# Designing a minibinder against a Bacillaceae competence protein

Target, a competence protein from Bacillaceae: MKEILSSYQVNNHTLALLPAKHTDYYTIVYEQDRTLYITQTPLEIIKFSCLYYFSSYEGRREAVVHEFGYKRKVPISIDPKQNLFTFPTYSPENYNCAWIFYHHIRNIKTATTNPMRKSIITFINEKEVEVDVSTFVLEKQMSRTAICVRRFGKMIG

Starting binder: EEEEELLGEDDDDEDDLLFLILYTSLKRYAKEGGEFNEEVAERLLREVARKYLRRIGSTSPTTIRRVSRRLNLFREYFPTMYERLKRQIEEEEQ

Here is the predicted structure of the unmutated complex.
């Protein structure tokens, strides 16, 4: 029986939040060394984590929108000091939306089962995760997030 | 047509269209197998900007400056994206 947790706070070990279509949990969390099952949705986890790091999800989203003009699938800087930058694969309200943590991504490739609509993400710990978006979508979200990292991460230096 | 399939119904803002044009242009260049350097990056920026402006039907100086500024945000990421696209193309051919 899997242990199911009522809440989760993203951290340096978080690789991805995947939506789960299950009666008992709504998110599968992949960390570097473990997998967790959470009753919060992926977006609820993101919002909960944003508050822990001292600013709301909406405020962080508005900052990115203001700076770069993104309107949909906006990347979020949860804590630039810890390199906690994440992006959604769909609009956050979408049931299929996953959240990927930028700094842990090593590579992406097409998924052979459906190359036009599915991708495999390889993380720095060699774990692979399949997501329901194309490599085009991932490349777009990764580039937008890289720009956020450059802008918000450089504020320290 | 392949370009159209990559965009969703909500992918209609300036950033989404600029990235689509950039991605397809960079992928085409990666298929040709050329070396990626600063000259190529500059040529790519001009090509993408020209294609975007033609597609939206604008020659306004304000629009040109905004598009150039947005494209320059991606410039440091070009080599990383190019190498990833090359790897993907090579894997598909092998």
């Amino acid at each position: 029986m899997k242990e199911i947790l009522s809440s989760y706070q993203v951290n340096n070990h978080t690789l991805a939040l995947l939506p789960a279509k299950h009666t008992d949990y709504y998110t599968i969390v992949y960390e570097q060394d473990r997998t967790l099952y959470i009753t919060q949705t992926p977006l609820e986890i993101i919002k909960f984590s944003c508050l822990y790091y001292f600013s709301s999800y909406e405020g962080r989203r508005e900052a990115v929108v203001h700076e770069f003009g993104y309107k949909r699938k906006v990347p979020i800087s949860i804590d630039p000091k810890q390199n906690l930058f994440t992006f959604p694969t769909y609009s956050p309200e979408n049931y299929n939306c996953a959240w990927i943590f930028y700094h842990h991504i090593r590579n992406i490739k097409t998924a052979t089962t459906n190359p036009m609509r599915k991708s495999i993400i390889t993380f720095i710990n060699e774990k692979e995760v399949e997501v329901d978006v194309s490599t085009f979508v991932l490349e777009k979200q990764m580039s937008r997030t890289a720009i956020c990292v450059r802008r918000f991460g450089k504020m320290i230096g | 047509e392949e370009e159209e399939e990559l965009l969703g119904e909500d992918d209609d803002d300036e950033d989404d269209l600029l990235f689509l044009i950039l991605y397809t242009s960079l992928k085409r260049y990666a298929k040709e197998g050329g070396e990626f350097n600063e000259e190529v990056a500059e040529r790519l920026l001009r090509e993408v900007a020209r294609k975007y402006l033609r597609r939206i039907g604008s020659t306004s100086p304000t629009t040109i400056r905004r598009v150039s500024r947005r494209l320059n945000l991606f410039r440091e990421y070009f080599p990383t994206m190019y190498e990833r696209l090359k790897r993907q193309i090579e894997e598909e051919e092998q």

All structures and binding effects here are computed, not measured, and may be mistaken.

## Round 1: p.Asp11Trp + p.Phe19Tyr

Binder Asp11, in a loop, forms a salt bridge with target Lys73, while Phe19, in helix 2, rests against target Phe136, Glu139 and Lys140. The swaps are predicted to make binding much weaker. No reliable pose emerges. Losing a charge pair for a bulky ring may be responsible, but the two effects cannot be separated.

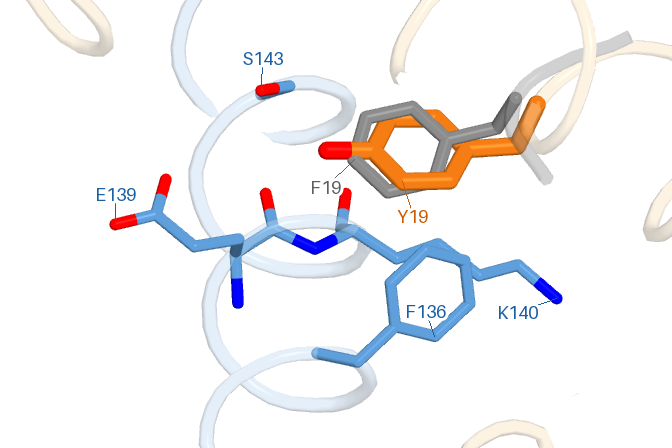
The p.Phe19Tyr swap beside target Phe136, Glu139 and Lys140, with the old side chain gray, the new one orange and target residues blue. These views use one predicted model apiece and draw its polar contacts as dashes; the text follows the consensus of the predictions, so the two can differ.

## Round 2: p.Leu6Asp + p.Arg70Ala

Binder Leu6, in helix 1, packs against target Phe136, and Arg70, in helix 4, grazes target Phe68. This pair likely disfavors complex formation strongly. Again the binder cannot be placed with confidence. A carboxylate is a poor substitute for leucine against an aromatic ring, which makes position 6 the likelier cause.

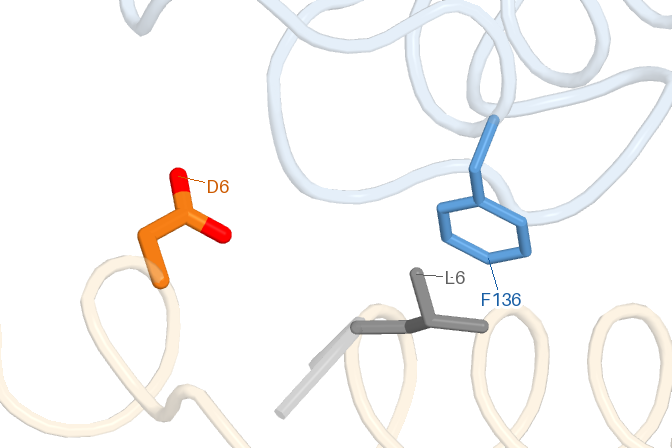
The p.Leu6Asp swap near target Phe136, with the variant laid onto the earlier design's pose.

## Round 3: p.Phe19Tyr + p.Leu73Ile

The Phe19 swap returns, now with one at binder Leu73, which lies in helix 4 against target Phe68 and Ile147. With these swaps, the modelled association seems to deteriorate. Both residues keep their partners, and Tyr19 adds hydrogen bonding to the backbone of target Glu139 and Lys140. The contacts do not explain the decline.

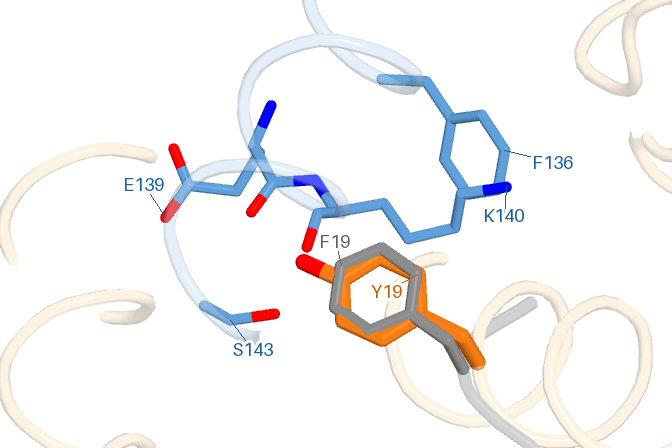
The p.Phe19Tyr swap among target Phe136, Glu139, Lys140 and Ser143.

## Round 4: p.Asp10Trp + p.Asp16Trp

Binder Asp10, in the loop, only brushes target Arg72 and Ser91, while Asp16, in helix 2, pairs with target Lys140. The variant is predicted to be a worse binder than the current lead, still the starting design. Both tryptophans reach target Phe136, and Trp16 also meets Lys73 and Lys140. The added packing probably cannot repay the loss of negative charge beside this basic surface.

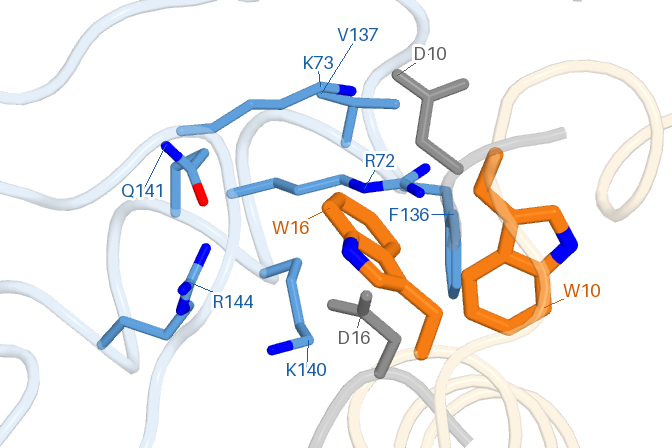
The p.Asp16Trp and p.Asp10Trp swaps near target Arg72, Lys73, Phe136 and Lys140.

## Round 5: p.Asp10Glu + p.Leu20Ala

Binder Asp10 sits at the edge of target Arg72 and Ser91, and Leu20, in helix 2, leans on target Phe136. Computed engagement of the target intensifies, and the variant becomes the current lead. Glu10 packs against target Ser91 and hydrogen-bonds to its side chain and backbone. Ala20 still touches target Phe136, and binder Phe19 now reaches target Ser143. A better-anchored loop or a less crowded helix could each contribute.

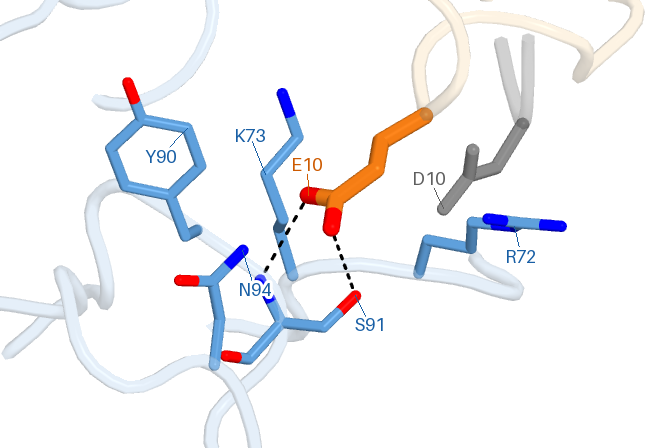
The p.Asp10Glu swap near target Arg72, Lys73 and Ser91.

## Round 6: p.Leu6Trp + p.Glu10Gln

Binder Leu6 covers target Phe136, and Glu10 holds target Ser91. The variant's affinity is estimated to be far lower than that of the current lead. Trp6 touches target Met116 as well as Phe136, but Gln10 finds no stable partner, and binder Leu7 leaves target Phe136. The large ring may displace the loop, or position 10 may need its charge.

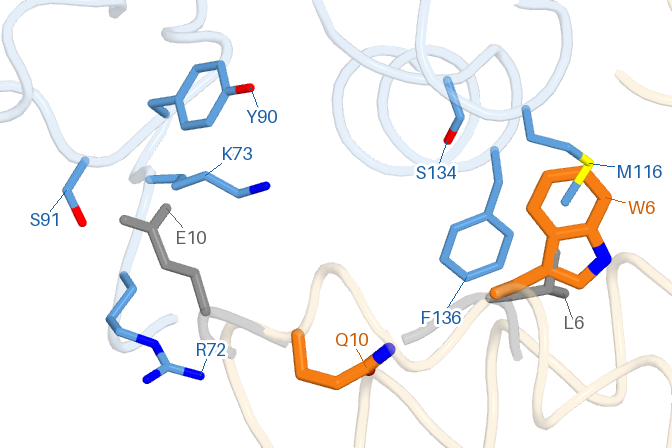
The p.Glu10Gln and p.Leu6Trp swaps near target Ser91, Met116 and Phe136.

## Round 7: p.Leu7Lys + p.Asp13Ser

In the binder's loop, Leu7 packs against target Phe136, and Asp13 lies against target Lys71, hydrogen-bonding to its backbone. The swaps make predicted binding weaker. Neither new residue holds a lasting contact, the pose shifts, and binder Glu10 releases target Ser91. Both swaps make the loop less negative, which probably suits the nearby lysines and arginines poorly.

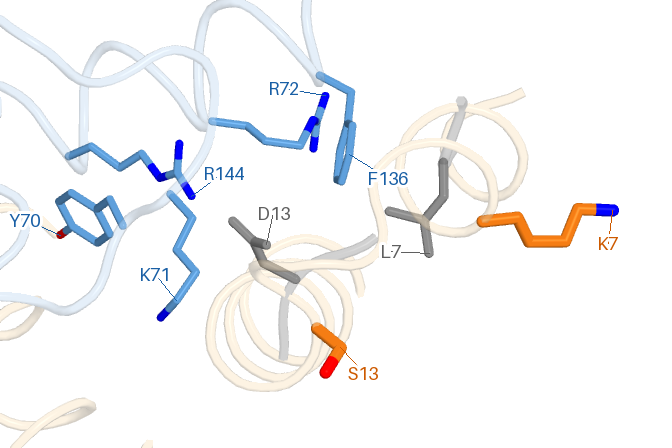
The p.Asp13Ser and p.Leu7Lys swaps near target Lys71, Arg72 and Phe136.

## Round 8: p.Glu76Asp + p.Tyr77Leu

In helix 4, binder Glu76 pairs with target Arg150, and Tyr77 lies across target Met142, Ser143 and Ala146. These swaps likely favor complex formation, and both enter the current lead. Asp76 keeps the salt bridge, while Leu77 trades target Met142 for Ile147. Binder Asp15 and Asp16 also form salt bridges with target Arg144. The smaller side chains may let the helices seat better, though neither can be credited alone.

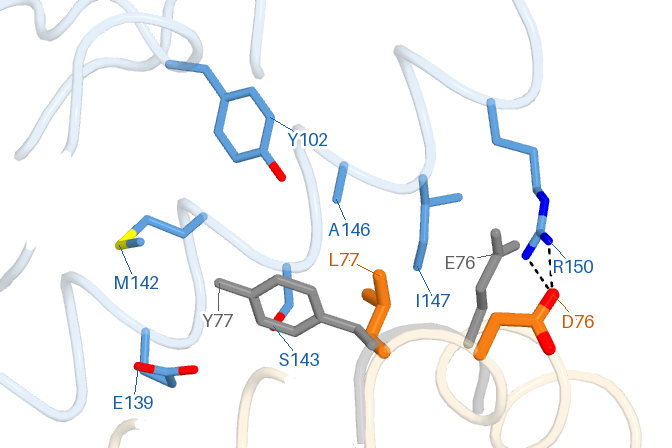
The p.Tyr77Leu and p.Glu76Asp swaps near target Ser143, Ala146, Ile147 and Arg150.

## Round 9: p.Phe74Tyr

Binder Phe74, in helix 4, packs against target Ser143 and Ile147. With p.Phe74Tyr, the modelled association seems to improve, and the swap is carried forward. Tyr74 has the same partners and no new hydrogen bond to the target, while binder Leu73 and Leu77 lose touch with target Ile147. The gain belongs to this swap, but the contacts leave it unexplained.

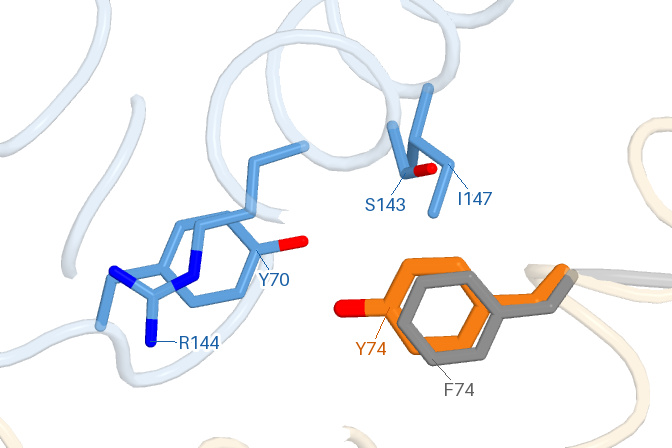
The p.Phe74Tyr swap among target Tyr70, Ser143, Arg144 and Ile147.

## Round 10: p.Gln88Asp

Binder Gln88, late in helix 4, skims target Ile108 and Thr135. The variant is expected to be about as good a binder as the current lead, which stays in place. Asp88 meets target Lys109 and hydrogen-bonds to Thr110, while binder Met81 leaves target Glu139. Polar bonds at an exposed rim may do little more than replace bonds to water.

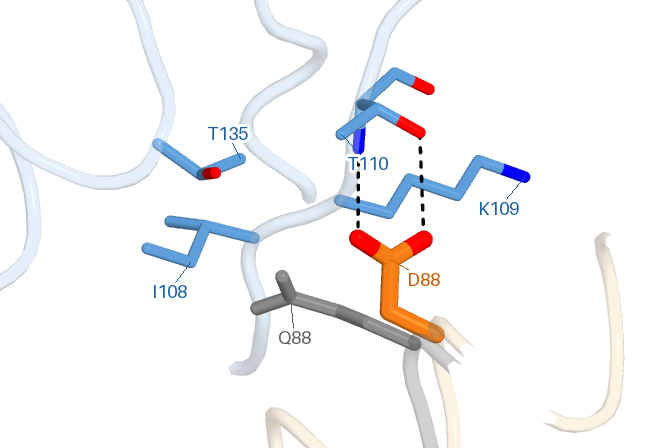
The p.Gln88Asp swap near target Ile108, Lys109, Thr110 and Thr135.

## Round 11: p.Asp13Glu

In the current lead, binder Asp13 forms a salt bridge with target Arg144. Computed engagement of the target wanes with p.Asp13Glu. Glu13 makes no persistent contact, and binder Asp12 loses its pairing with target Arg72. Because the charge is unchanged, the result suggests that this loop position needs aspartate's short reach.

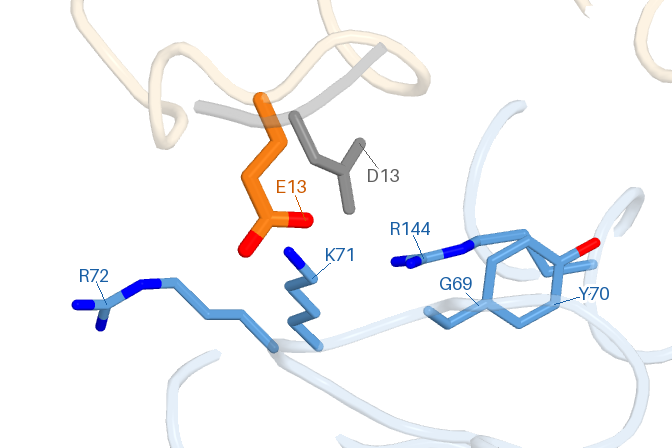
The p.Asp13Glu swap near target Lys71, Arg72 and Arg144.

## Round 12: p.Met81Val + p.Glu92Leu

In helix 4, binder Met81 rests on target Glu139, and Glu92 hardly reaches target Thr110. The variant's affinity is estimated to be lower than that of the current lead. Both positions keep their neighbors, but in the distant loop binder Leu7 leaves target Phe136 and Glu10 loses its hydrogen bonds to target Ser91. Short, branched valine may fill methionine's space poorly and tilt the binder.

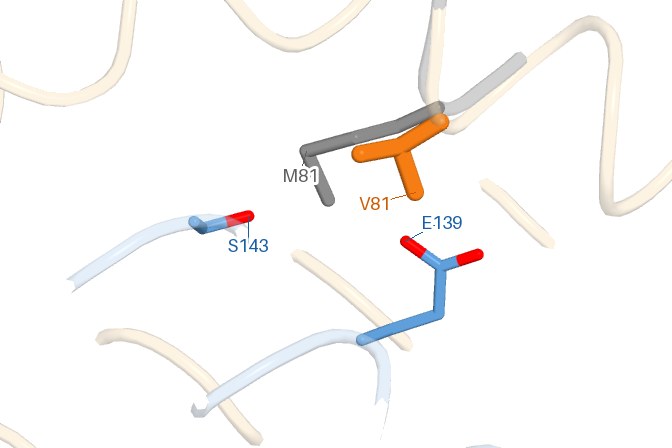
The p.Met81Val swap near target Glu139 and Ser143.

## Round 13: p.Glu92Leu

Binder Glu92, on the fringe of target Thr110, is now changed alone. The swap makes predicted binding essentially no different and is not kept. Leu92 has no steady partner on the target. This points to p.Met81Val as the likely source of the previous round's loss.

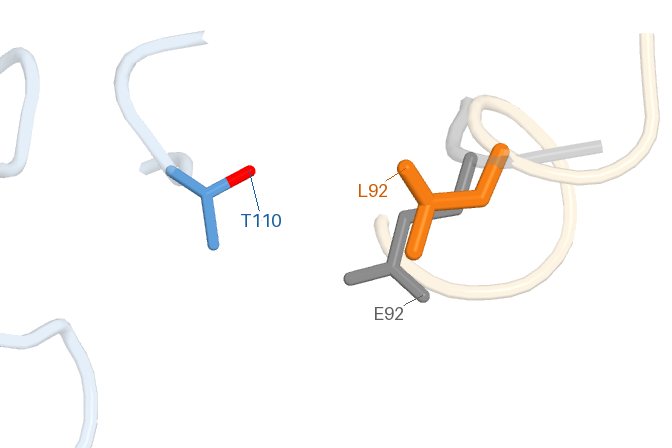
The p.Glu92Leu swap near target Thr110.

## Round 14: p.Arg84Ile + p.Glu91Asp

In helix 4, binder Arg84 packs against target Ile108 and pairs with Glu139, while binder Glu91 just brushes target Lys109. The swaps likely disfavor complex formation. Ile84 touches target Ile108 and Glu139 but cannot form a salt bridge, and Asp91 has no stable contact. The missing charge pair is the more plausible cause.

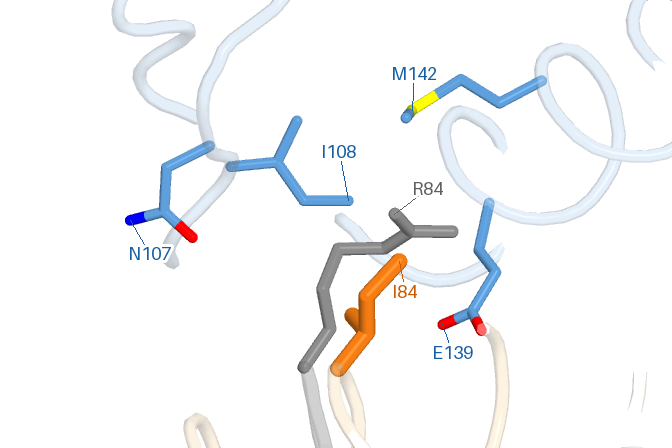
The p.Arg84Ile swap near target Ile108, Glu139 and Met142.

## Round 15: p.Glu10Asp + p.Arg70Val

Binder Glu10 hydrogen-bonds to target Ser91, and Arg70 to the backbone of target Phe68. With these swaps, the modelled association seems to hold, and the current lead is retained. Asp10 keeps the bonds to target Ser91 and touches Lys73, while Val70 loses contact. Either acid apparently serves at position 10, which cautions against crediting glutamate alone for round 5. Binder Arg70 looks dispensable, consistent with suspecting position 6 in round 2.

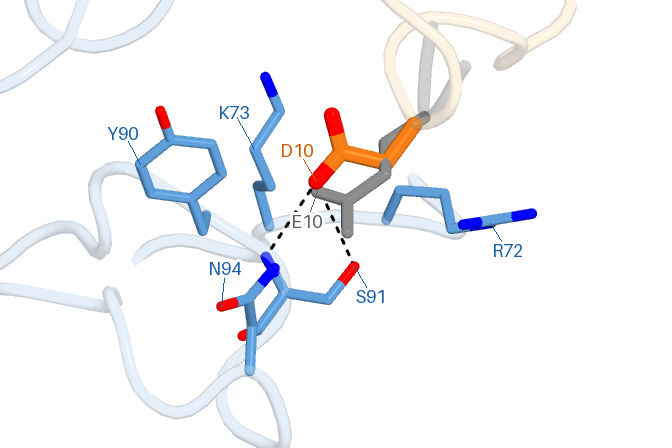
The p.Glu10Asp swap near target Arg72, Lys73 and Ser91.

## Round 16: p.Asp12Thr

Binder Asp12, in the loop, forms a salt bridge with target Arg72. The variant is predicted to bind about as well as the current lead and is not adopted. Thr12 only grazes target Arg72, and binder Gln88 gains a hydrogen bond to target Thr135. The lost bridge may matter little in such an acid-rich loop.

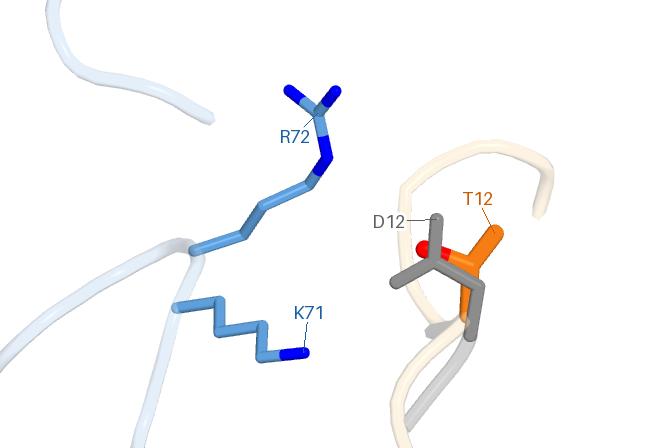
The p.Asp12Thr swap near target Lys71 and Arg72.

## What the target wants

The best design is the round 9 variant, carrying p.Asp10Glu + p.Leu20Ala + p.Phe74Tyr + p.Glu76Asp + p.Tyr77Leu. It has a confidently modelled interface and is predicted to bind far better than the starting design.

Final binder: EEEEELLGEEDDDEDDLLFAILYTSLKRYAKEGGEFNEEVAERLLREVARKYLRRIGSTSPTTIRRVSRRLNLYRDLFPTMYERLKRQIEEEEQ

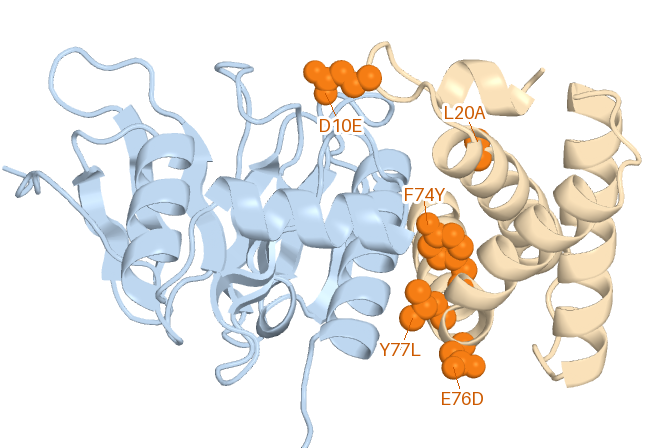
The final complex, with the target pale blue, the binder pale orange and side chains that differ from the start as orange spheres.

The predictions favor acidic binder residues facing the target's basic patch of Arg72, Lys73, Lys140 and Arg144. Binder Asp11, Asp13, Asp15 and Asp16 supply salt bridges there, with position 13 preferring aspartate specifically. Either acid at position 10 can hold target Ser91.

Beside this patch, the models favor covering target Phe136 with binder Leu6, Leu7, Phe19, Ala20 and Tyr23. Along helix 4, they favor Leu73 against target Phe68, Tyr74 and Leu77 around target Ser143, a short acid at 76 for target Arg150, and Met81 and Arg84 at target Glu139. Several of these preferences rest on paired swaps, and some residues were never varied.

The predictions argue against tryptophan in place of the acids, charged residues in place of Leu6 or Leu7, valine at 81 and an uncharged residue at 84. The swaps tried at binder positions 12, 88 and 92 make little predicted difference, and extra contacts alone do not reliably signal a better design.